The target is a BspA family leucine-rich repeat surface protein from a Gemmatimonadota bacterium, and the sequence used here may be a single domain of it. The site is a set of loops, mostly near the start of the chain, that mixes exposed hydrophobic side chains with polar and charged ones. A 94-residue minibinder meets it with two helices.

Target sequence: MDRMFEGATSFNQDIGSWDVSKVTEMDRMFYRAPVFNQDLSGWCVSLITTAPTNFDASPTSWVLARPVWGTCPS

Starting binder sequence: GSGSGSSKKKLSKAQNKKVQADFMKLYEEFKDDHDEIDAAVDAIEADAKKKGLDGAAGKALVEALIDKVFAAKIEPLDKYSAKQNKIFDDARAQ

The predicted pose of the binder on its target:
Amino acid sequence: MDRMFEGATSFNQDIGSWDVSKVTEMDRMFYRAPVFNQDLSGWCVSLITTAPTNFDASPTSWVLARPVWGTCPS
Amino acid sequence: GSGSGSSKKKLSKAQNKKVQADFMKLYEEFKDDHDEIDAAVDAIEADAKKKGLDGAAGKALVEALIDKVFAAKIEPLDKYSAKQNKIFDDARAQ
Repeated sequence: MDRMFEGATSFNQDIGSWDVSKVTEMDRMFYRAPVFNQDLSGWCVSLITTAPTNFDASPTSWVLARPVWGTCPS
Repeated sequence: GSGSGSSKKKLSKAQNKKVQADFMKLYEEFKDDHDEIDAAVDAIEADAKKKGLDGAAGKALVEALIDKVFAAKIEPLDKYSAKQNKIFDDARAQ
């Protein structure tokens, strides 16, 4: 699921309820996604124990919660 | 009629599963563009590391070079982003 929103110039849909529990790689997922701003704190990312490389690196409008890496909220 | 649900109504589990599958297919259509972006970004960052460009001026140069990489891809990236939004629009219309 890496790079899925890399350079996504106009994407800001609510994906907070996506099932990502089996995803192992999210590098650059939101890299250069200038308008994305959604709450992803509900994502089950227990298979990703450290922040992915350039997950949300510049530029970003994102002020809501990121995934809590290595956790699976109930 | 118009969608009578409030704004930000969440998609169902089945709708989200279909949307995720459609995003995977859409990503494959644009994979070459993403691969070219990544290769260019990696080359810029590797060259900066080799030259020890870790100060504010060096980081600004790296960001400016990366800006040009994304600017060169603006047409396919705008198309990609519009198609991502259309997938959600279509799912909400079901």

All structures and outcomes here come from computer predictions, and none from experiment. Each variant is compared with its parent, the best design up to that point. Mutations are always in the binder.

## Variant 1: position 77

Problem: L77, on the binder's second helix, rests against target G7. What does L77->V do?

Solution: The variant is predicted to bind worse and is dropped. Valine still touches G7. Glycine has no side chain to meet its partner halfway, so leucine's longer reach may give a closer fit.

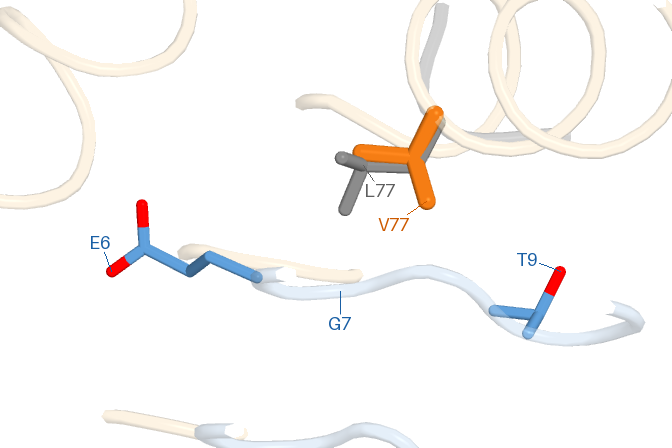
L77->V beside target E6, G7 and T9, with the old side chain in gray, the new one in orange and target residues in blue. Dashes in these pictures mark polar contacts in a single prediction; some don't hold up in repeat predictions, and the text doesn't count them.

## Variant 2: positions 34, 41 and 61

Problem: Binder H34 lies against target R3 and E6 and hydrogen-bonds to the E6 backbone. V41 touches target Y31, and L61 makes no lasting contact. How do H34->L, V41->I and L61->A fare together?

Solution: Predicted binding is about the same, and the parent stays. L34 touches R3 and bonds to it through its own backbone, but loses E6. I41 keeps Y31, A61 stays off the target, and binder M24 slips off target M4. Gains and losses may be cancelling.

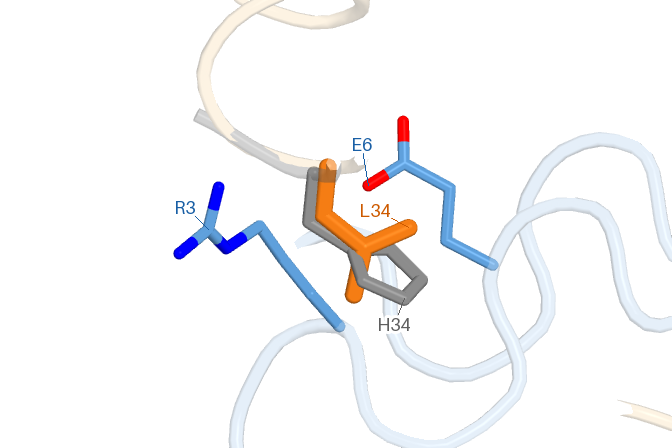
H34->L with target R3 and E6.

## Variant 3: positions 20, 31 and 38

Problem: Binder Q20 touches target W18 and bonds to the D19 backbone. K31 sits near the like-charged target R3. D38 forms salt bridges with target R3 and R28, but is near the acidic E6. What follows from Q20->E, K31->L and D38->L?

Solution: The model sees little difference, so none is kept. E20 preserves glutamine's contacts, L31 only grazes R3, and L38 leans on R28. Relief from charge repulsion may offset the lost salt bridges.

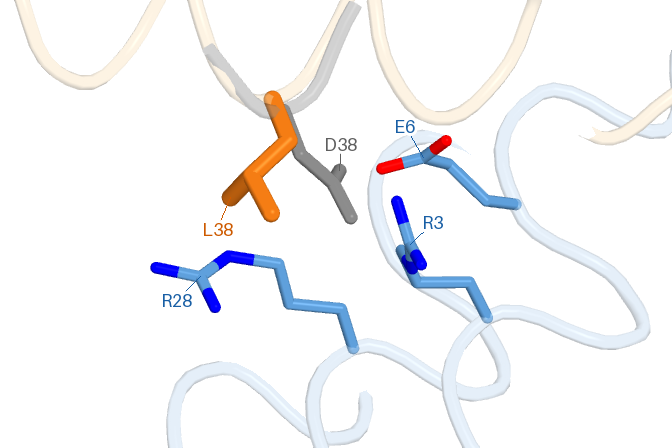
D38->L among target R3, E6 and R28.

## Variant 4: positions 63, 70 and 74

Problem: Binder E63 forms a salt bridge with target R32, F70 covers target E6, G7, Y31 and R32, and I74 brushes target T9. What about E63->F, F70->A and I74->E?

Solution: This variant is less likely to bind, by the model, and is set aside. F63 touches target S58 instead, A70 hardly reaches R32, and E74 finds no partner. Binder V41 also loses Y31. Removing a broad aromatic contact and a salt bridge plausibly costs something, though their shares cannot be separated.

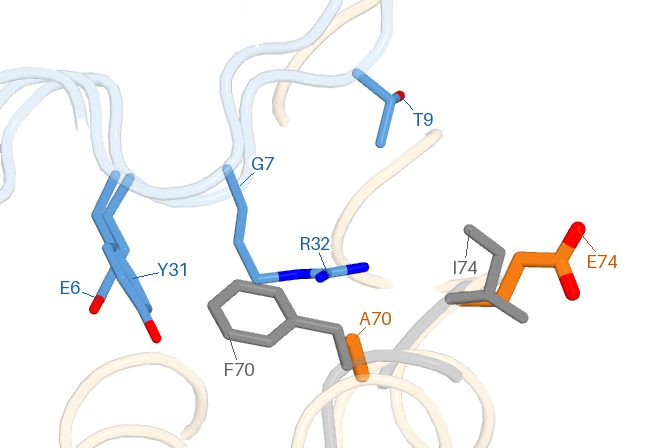
F70->A and I74->E facing target E6, G7, T9, Y31 and R32.

## Variant 5: positions 82, 85 and 88

Problem: Binder A82 skims target S10. N85 hydrogen-bonds to target S10 and Q13 and touches F11, while F88 sits against target F11, Q13, I15 and W18. What happens with A82->L, N85->G and F88->Y?

Solution: The prediction hardly moves, and the parent remains. L82 still only skims S10, and G85 gives up asparagine's bonds. Y88 shifts to Q13 and D14, bonding to the D14 backbone, and binder D89 gains a bond to Q13. These new polar contacts may compensate.

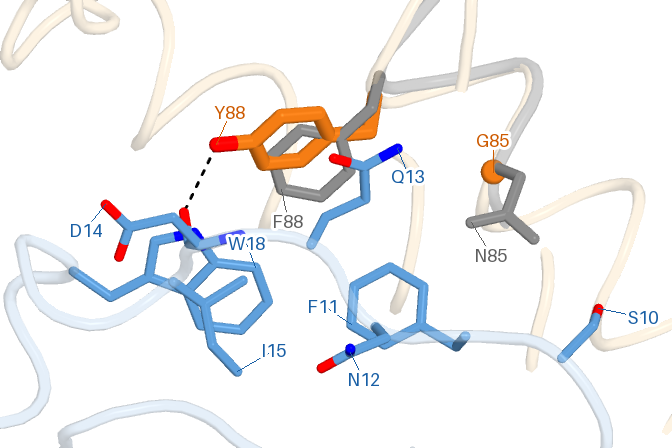
F88->Y and N85->G along target S10 through I15 and W18.

## Variant 6: positions 20, 23 and 88

Problem: Binder F23 nestles against target M4, F5, F11 and W18. Q20 and F88 also touch W18, at the edges of this hydrophobic patch. How do Q20->M, F23->M and F88->M fare?

Solution: Predicted binding improves, and this becomes the parent. M20 trades a hydrogen bond for packing against target D19 and keeps W18. M23 touches M4, F11 and W18, M88 touches F11, Q13 and I15, and binder D89 bonds to Q13. Flexible methionines may mould to the patch more easily, but no single mutation can take the credit.

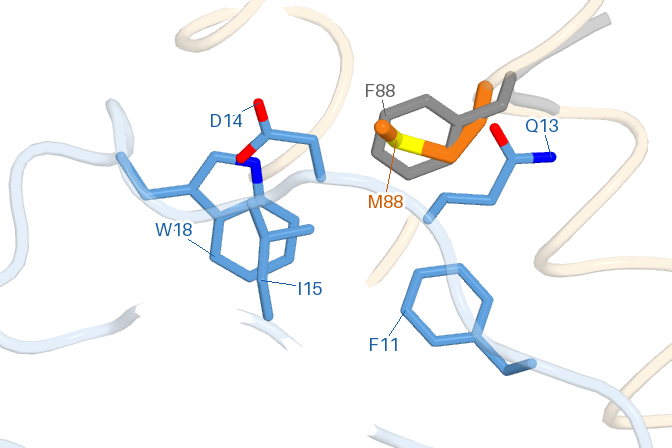
F88->M beside target F11, Q13, D14, I15 and W18.

## Variant 7: position 34

Problem: In this parent, binder H34 touches target R3 and E6 and hydrogen-bonds to E6. What does H34->L do by itself?

Solution: The variant is more likely to bind, by the model, and takes over as parent. L34 touches both residues and makes a backbone bond to R3. Arginine and glutamate have hydrocarbon stems below their charged tips, which probably suit leucine. The same mutation came with no net gain in variant 2, where both its companions and the parent differed.

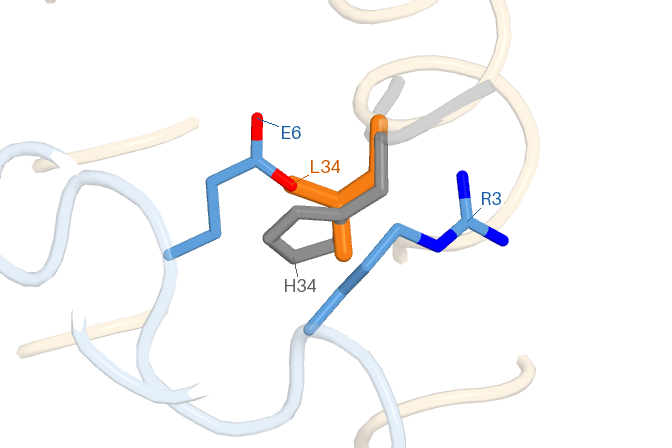
H34->L against target R3 and E6.

## Variant 8: position 78

Problem: Binder D78 touches target T9 and hydrogen-bonds to it. What is the effect of D78->V?

Solution: Predicted binding is essentially unchanged, and D78 stays. Valine keeps the contact without the bond. Threonine offers a methyl group as well as a hydroxyl, so either kind of partner may serve.

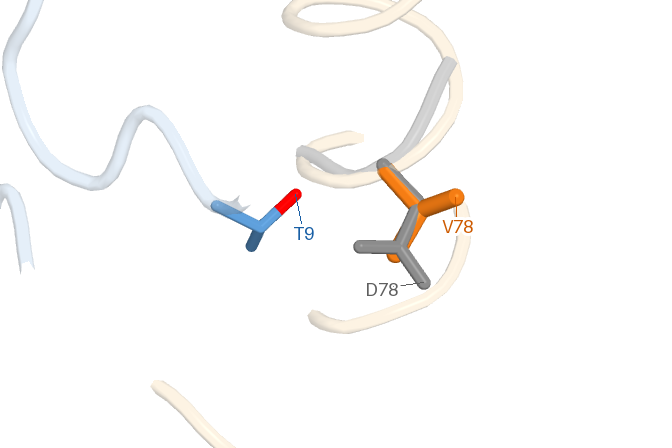
D78->V next to target T9.

## Variant 9: position 85

Problem: Binder N85 bonds to the side chain and backbone of target S10, bonds to Q13 and touches F11. How does N85->H compare?

Solution: Histidine is predicted to bind worse and is not kept. It retains the bonds to Q13 and the S10 backbone, but loses the one to the S10 side chain, and binder S81 loses its bond to the target T9 backbone. Since glycine was tolerated within variant 5, the ring's bulk may matter more than the missing bond to S10.

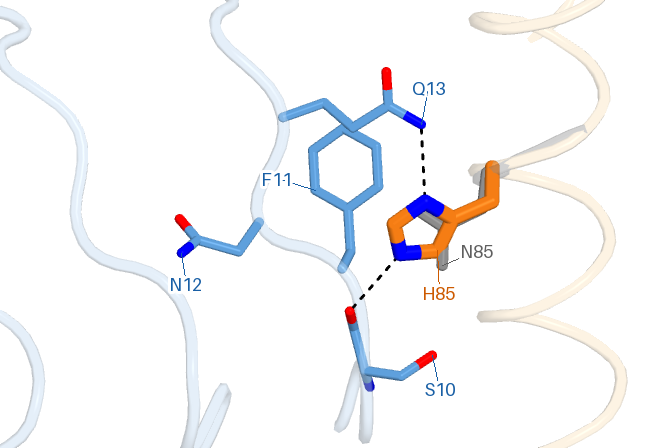
N85->H beside target S10, F11, N12 and Q13.

## Variant 10: positions 24, 45 and 77

Problem: Binder M24 now only brushes target M4, E45 has no consistent partner, and L77 rests on target G7. What comes of M24->A, E45->R and L77->I?

Solution: Binding is predicted to weaken, so the parent holds. A24 still brushes M4, R45 bonds to target Y31, and I77 touches G7 and T9. However, binder M20 loses target D19, and L34 loses its bond to R3. The result echoes variant 1, although the mutation at 77 is not isolated here.

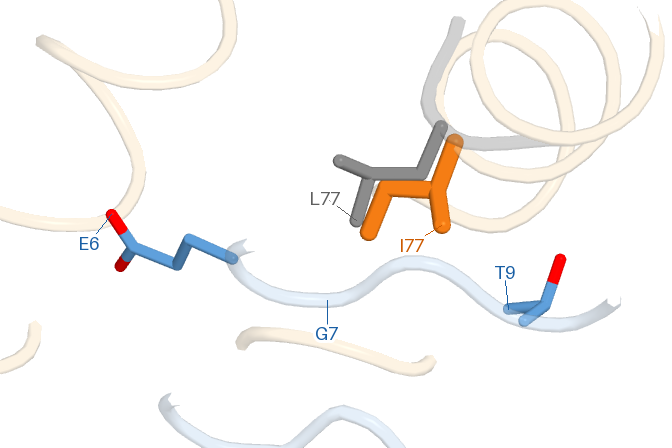
L77->I near target E6, G7 and T9.

## Variant 11: position 84

Problem: Binder Q84 bonds to the backbone of target M4 and lies against F5 and F11. What does Q84->L change?

Solution: The two are about equally likely to bind, by the model, and Q84 remains. Leucine loses the bond but keeps both aromatic contacts. Its hydrophobic surface may make up the difference.

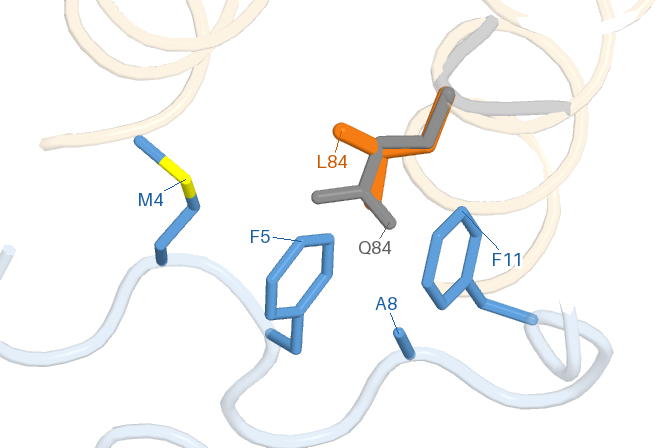
Q84->L among target M4, F5, A8 and F11.

## Variant 12: tryptophan at 34

Problem: Binder L34 touches target R3 and E6, with a backbone bond to R3. What about L34->W?

Solution: The variant is predicted to bind far worse and is discarded. W34 touches E6 but loses its hold on R3. The large ring probably cannot settle where leucine does, so hydrophobicity alone seems insufficient.

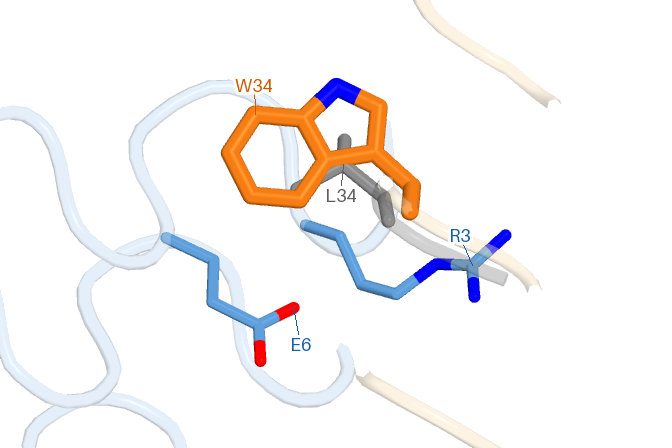
L34->W with target R3 and E6.

## Variant 13: positions 10, 45 and 66

Problem: Binder I66 lies against target R32, while K10, in a loop, and E45 make no regular contact. How do K10->A, E45->M and I66->W fare?

Solution: Predicted binding falls sharply, and the parent is retained. A10 and M45 remain off the target, and W66 only grazes target Y31 and R32. Poor fit of the tryptophan is the visible suspect, but the other mutations could act through the binder's fold.

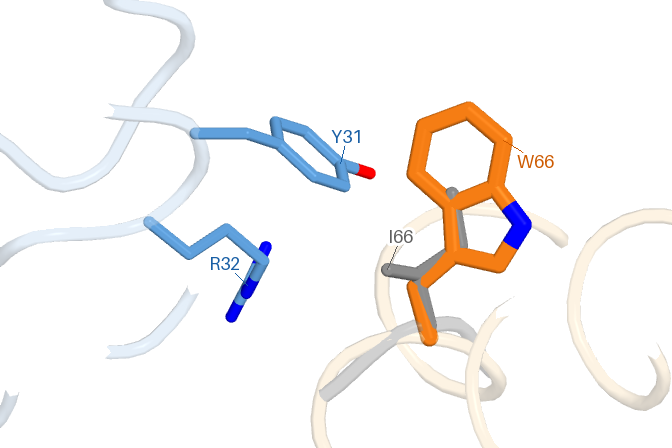
I66->W facing target Y31 and R32.

## Variant 14: positions 34, 84 and 88

Problem: Binder L34 touches target R3 and E6. Q84 bonds to the target M4 backbone and touches F5 and F11, and M88 touches target F11, Q13 and I15. What follows from L34->K, Q84->V and M88->H?

Solution: By the model, this variant is much less likely to bind, and it is dropped. K34 bonds to the R3 and E6 backbones but no longer packs there. V84 loses the M4 bond, H88 swaps I15 for W18, and binder M23 loses F11 and W18. Packing appears to loosen in both regions.

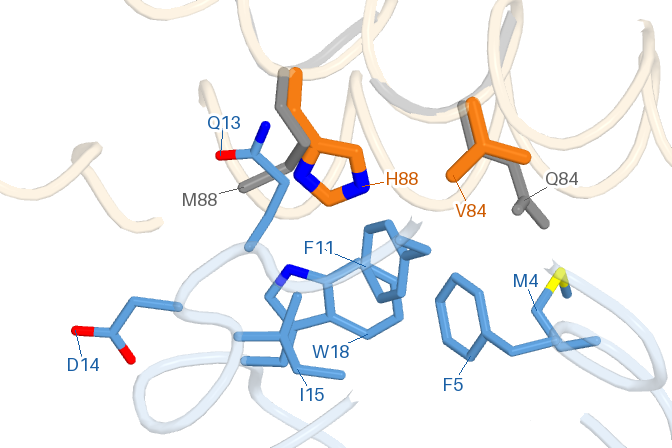
M88->H and Q84->V near target M4, F5, F11, Q13, D14, I15 and W18.

## Variant 15: phenylalanine at 77

Problem: Binder L77 sits against target G7. How does L77->F compare?

Solution: The model expects weaker binding, so leucine stays. F77 still touches G7, and binder E63 gains bonds to target R32 and S58, but L34 loses its bond to R3. With both smaller and larger replacements faring worse, leucine's particular shape seems to matter.

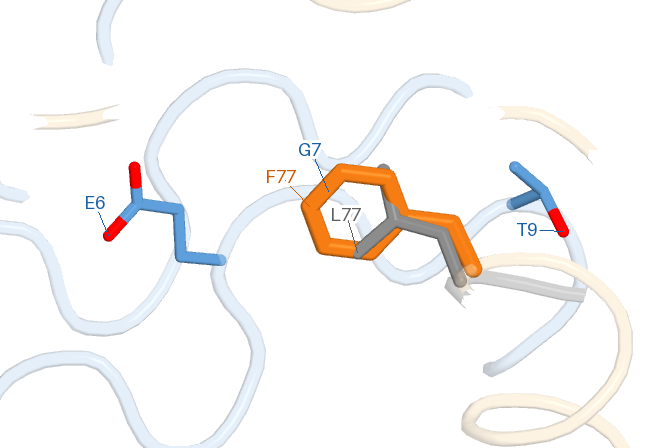
L77->F beside target E6, G7 and T9.

## Variant 16: positions 34, 38 and 84

Problem: Binder L34 touches target R3 and E6, D38 forms salt bridges with target R3 and R28, and Q84 bonds to target M4 beside F5 and F11. What do L34->M, D38->S and Q84->L do?

Solution: Predicted binding stays level, and nothing is carried forward. M34 keeps E6 and the backbone bond to R3, and L84 keeps F5 and F11. S38 hydrogen-bonds to both arginines without placing a negative charge near E6, which may make it an adequate substitute.

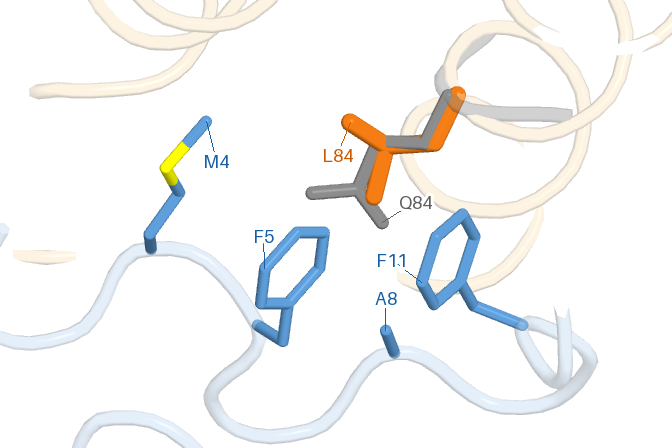
Q84->L with target M4, F5, A8 and F11.

## Variant 17: positions 23, 38 and 77

Problem: Binder M23 now touches target M4, F5, F11 and W18. D38 pairs with target R3 and R28, and L77 meets target G7. What happens with M23->F, D38->S and L77->F?

Solution: The variant is predicted to bind much worse and is not kept. F23 and F77 keep the same partners, and S38 hydrogen-bonds to the arginines. L77->F was unfavorable alone and probably contributes, but the contacts do not explain the size of the drop.

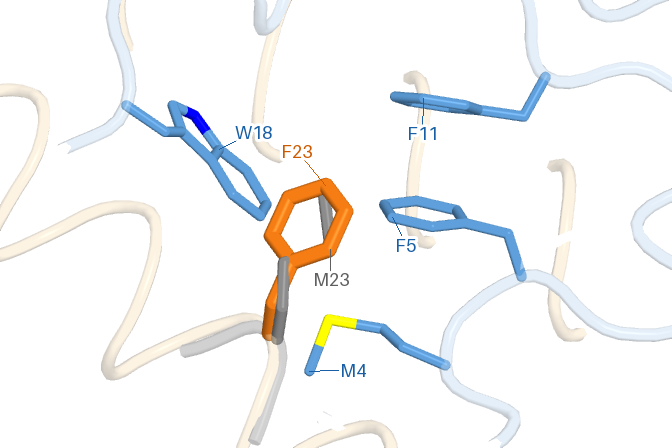
M23->F against target M4, F5, F11 and W18.

## Variant 18: position 2

Problem: Binder S2 lies in the loop at the start of the chain and has no stable contact with the target. What does S2->P do?

Solution: This variant is predicted to bind better and becomes the parent. P2 makes no stable contact either, so the contacts offer no explanation. Proline restricts backbone motion, but any link to the gain is speculation.

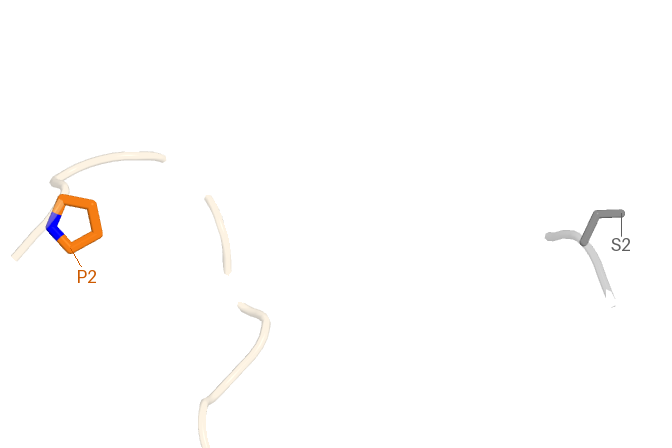
S2->P, with the old binder laid onto the new pose and no target residue near enough to draw.

## Variant 19: positions 19, 31 and 84

Problem: Binder V19 rests on target W18, K31 sits near target R3, and Q84 bonds to target M4 while touching F5 and F11. How do V19->E, K31->A and Q84->L fare?

Solution: Predicted binding is far worse, and the parent stands. E19 replaces packing with a hydrogen bond to W18, A31 hardly reaches R3, L84 keeps F5 and F11, and binder M20 loses target D19. Q84->L was neutral alone in an earlier parent, so suspicion falls mainly on the new charge beside W18, though it is not isolated.

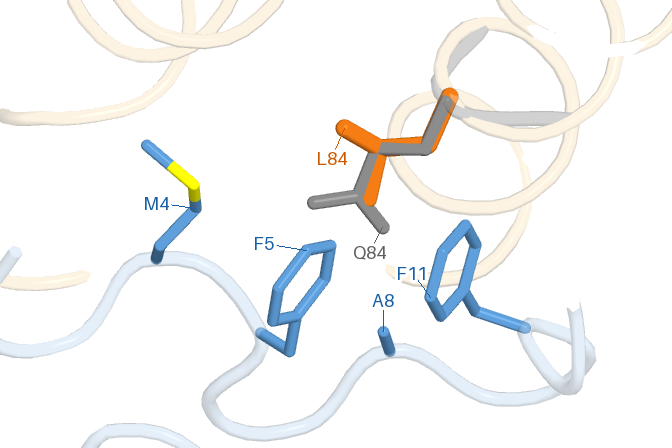
Q84->L near target M4, F5, A8 and F11.

## What this target wants

The best design is variant 18, which carries S2->P, Q20->M, F23->M, H34->L and F88->M. It is predicted to bind far better than the starting design, and its modelled interface is confident.

Final binder sequence: GPGSGSSKKKLSKAQNKKVMADMMKLYEEFKDDLDEIDAAVDAIEADAKKKGLDGAAGKALVEALIDKVFAAKIEPLDKYSAKQNKIMDDARAQ

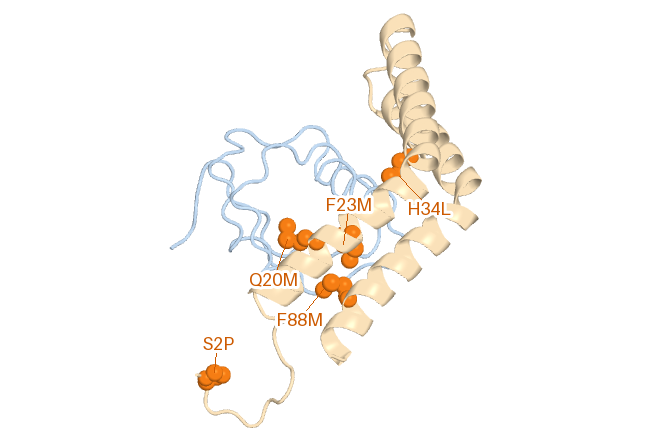
The final complex, with the target in pale blue, the binder in pale orange and the side chains that differ from the start as orange spheres.

The predictions favor nonpolar cover for the target's patch of M4, F5, F11, I15 and W18. Binder V19 and the methionines at 20, 23 and 88 supply it, the methionines having been favored as a group. Binder position 84 can be glutamine or leucine.

They also favor closely fitted hydrophobic side chains elsewhere: leucine at binder 34 against target R3 and E6, and leucine at 77 against target G7. Binder I66 and F70 cover the area around target R32 and look worth keeping, although they were changed only alongside other residues.

Polar contacts complete the interface. Binder D35, D38, D42, E63 and D67 pair with the target's arginines R3, R28 and R32, while S81 and N85 bond to the target loop from T9 to Q13. Some of these contacts appear negotiable, including those of binder D38 and D78.

By the model, the things to avoid are tryptophan at binder 34, histidine at 85, and valine or phenylalanine at 77. With less certainty, because they were tested only in combination, so are tryptophan at 66, alanine at 70, and charged residues in place of the hydrophobic ones at 19 and 34.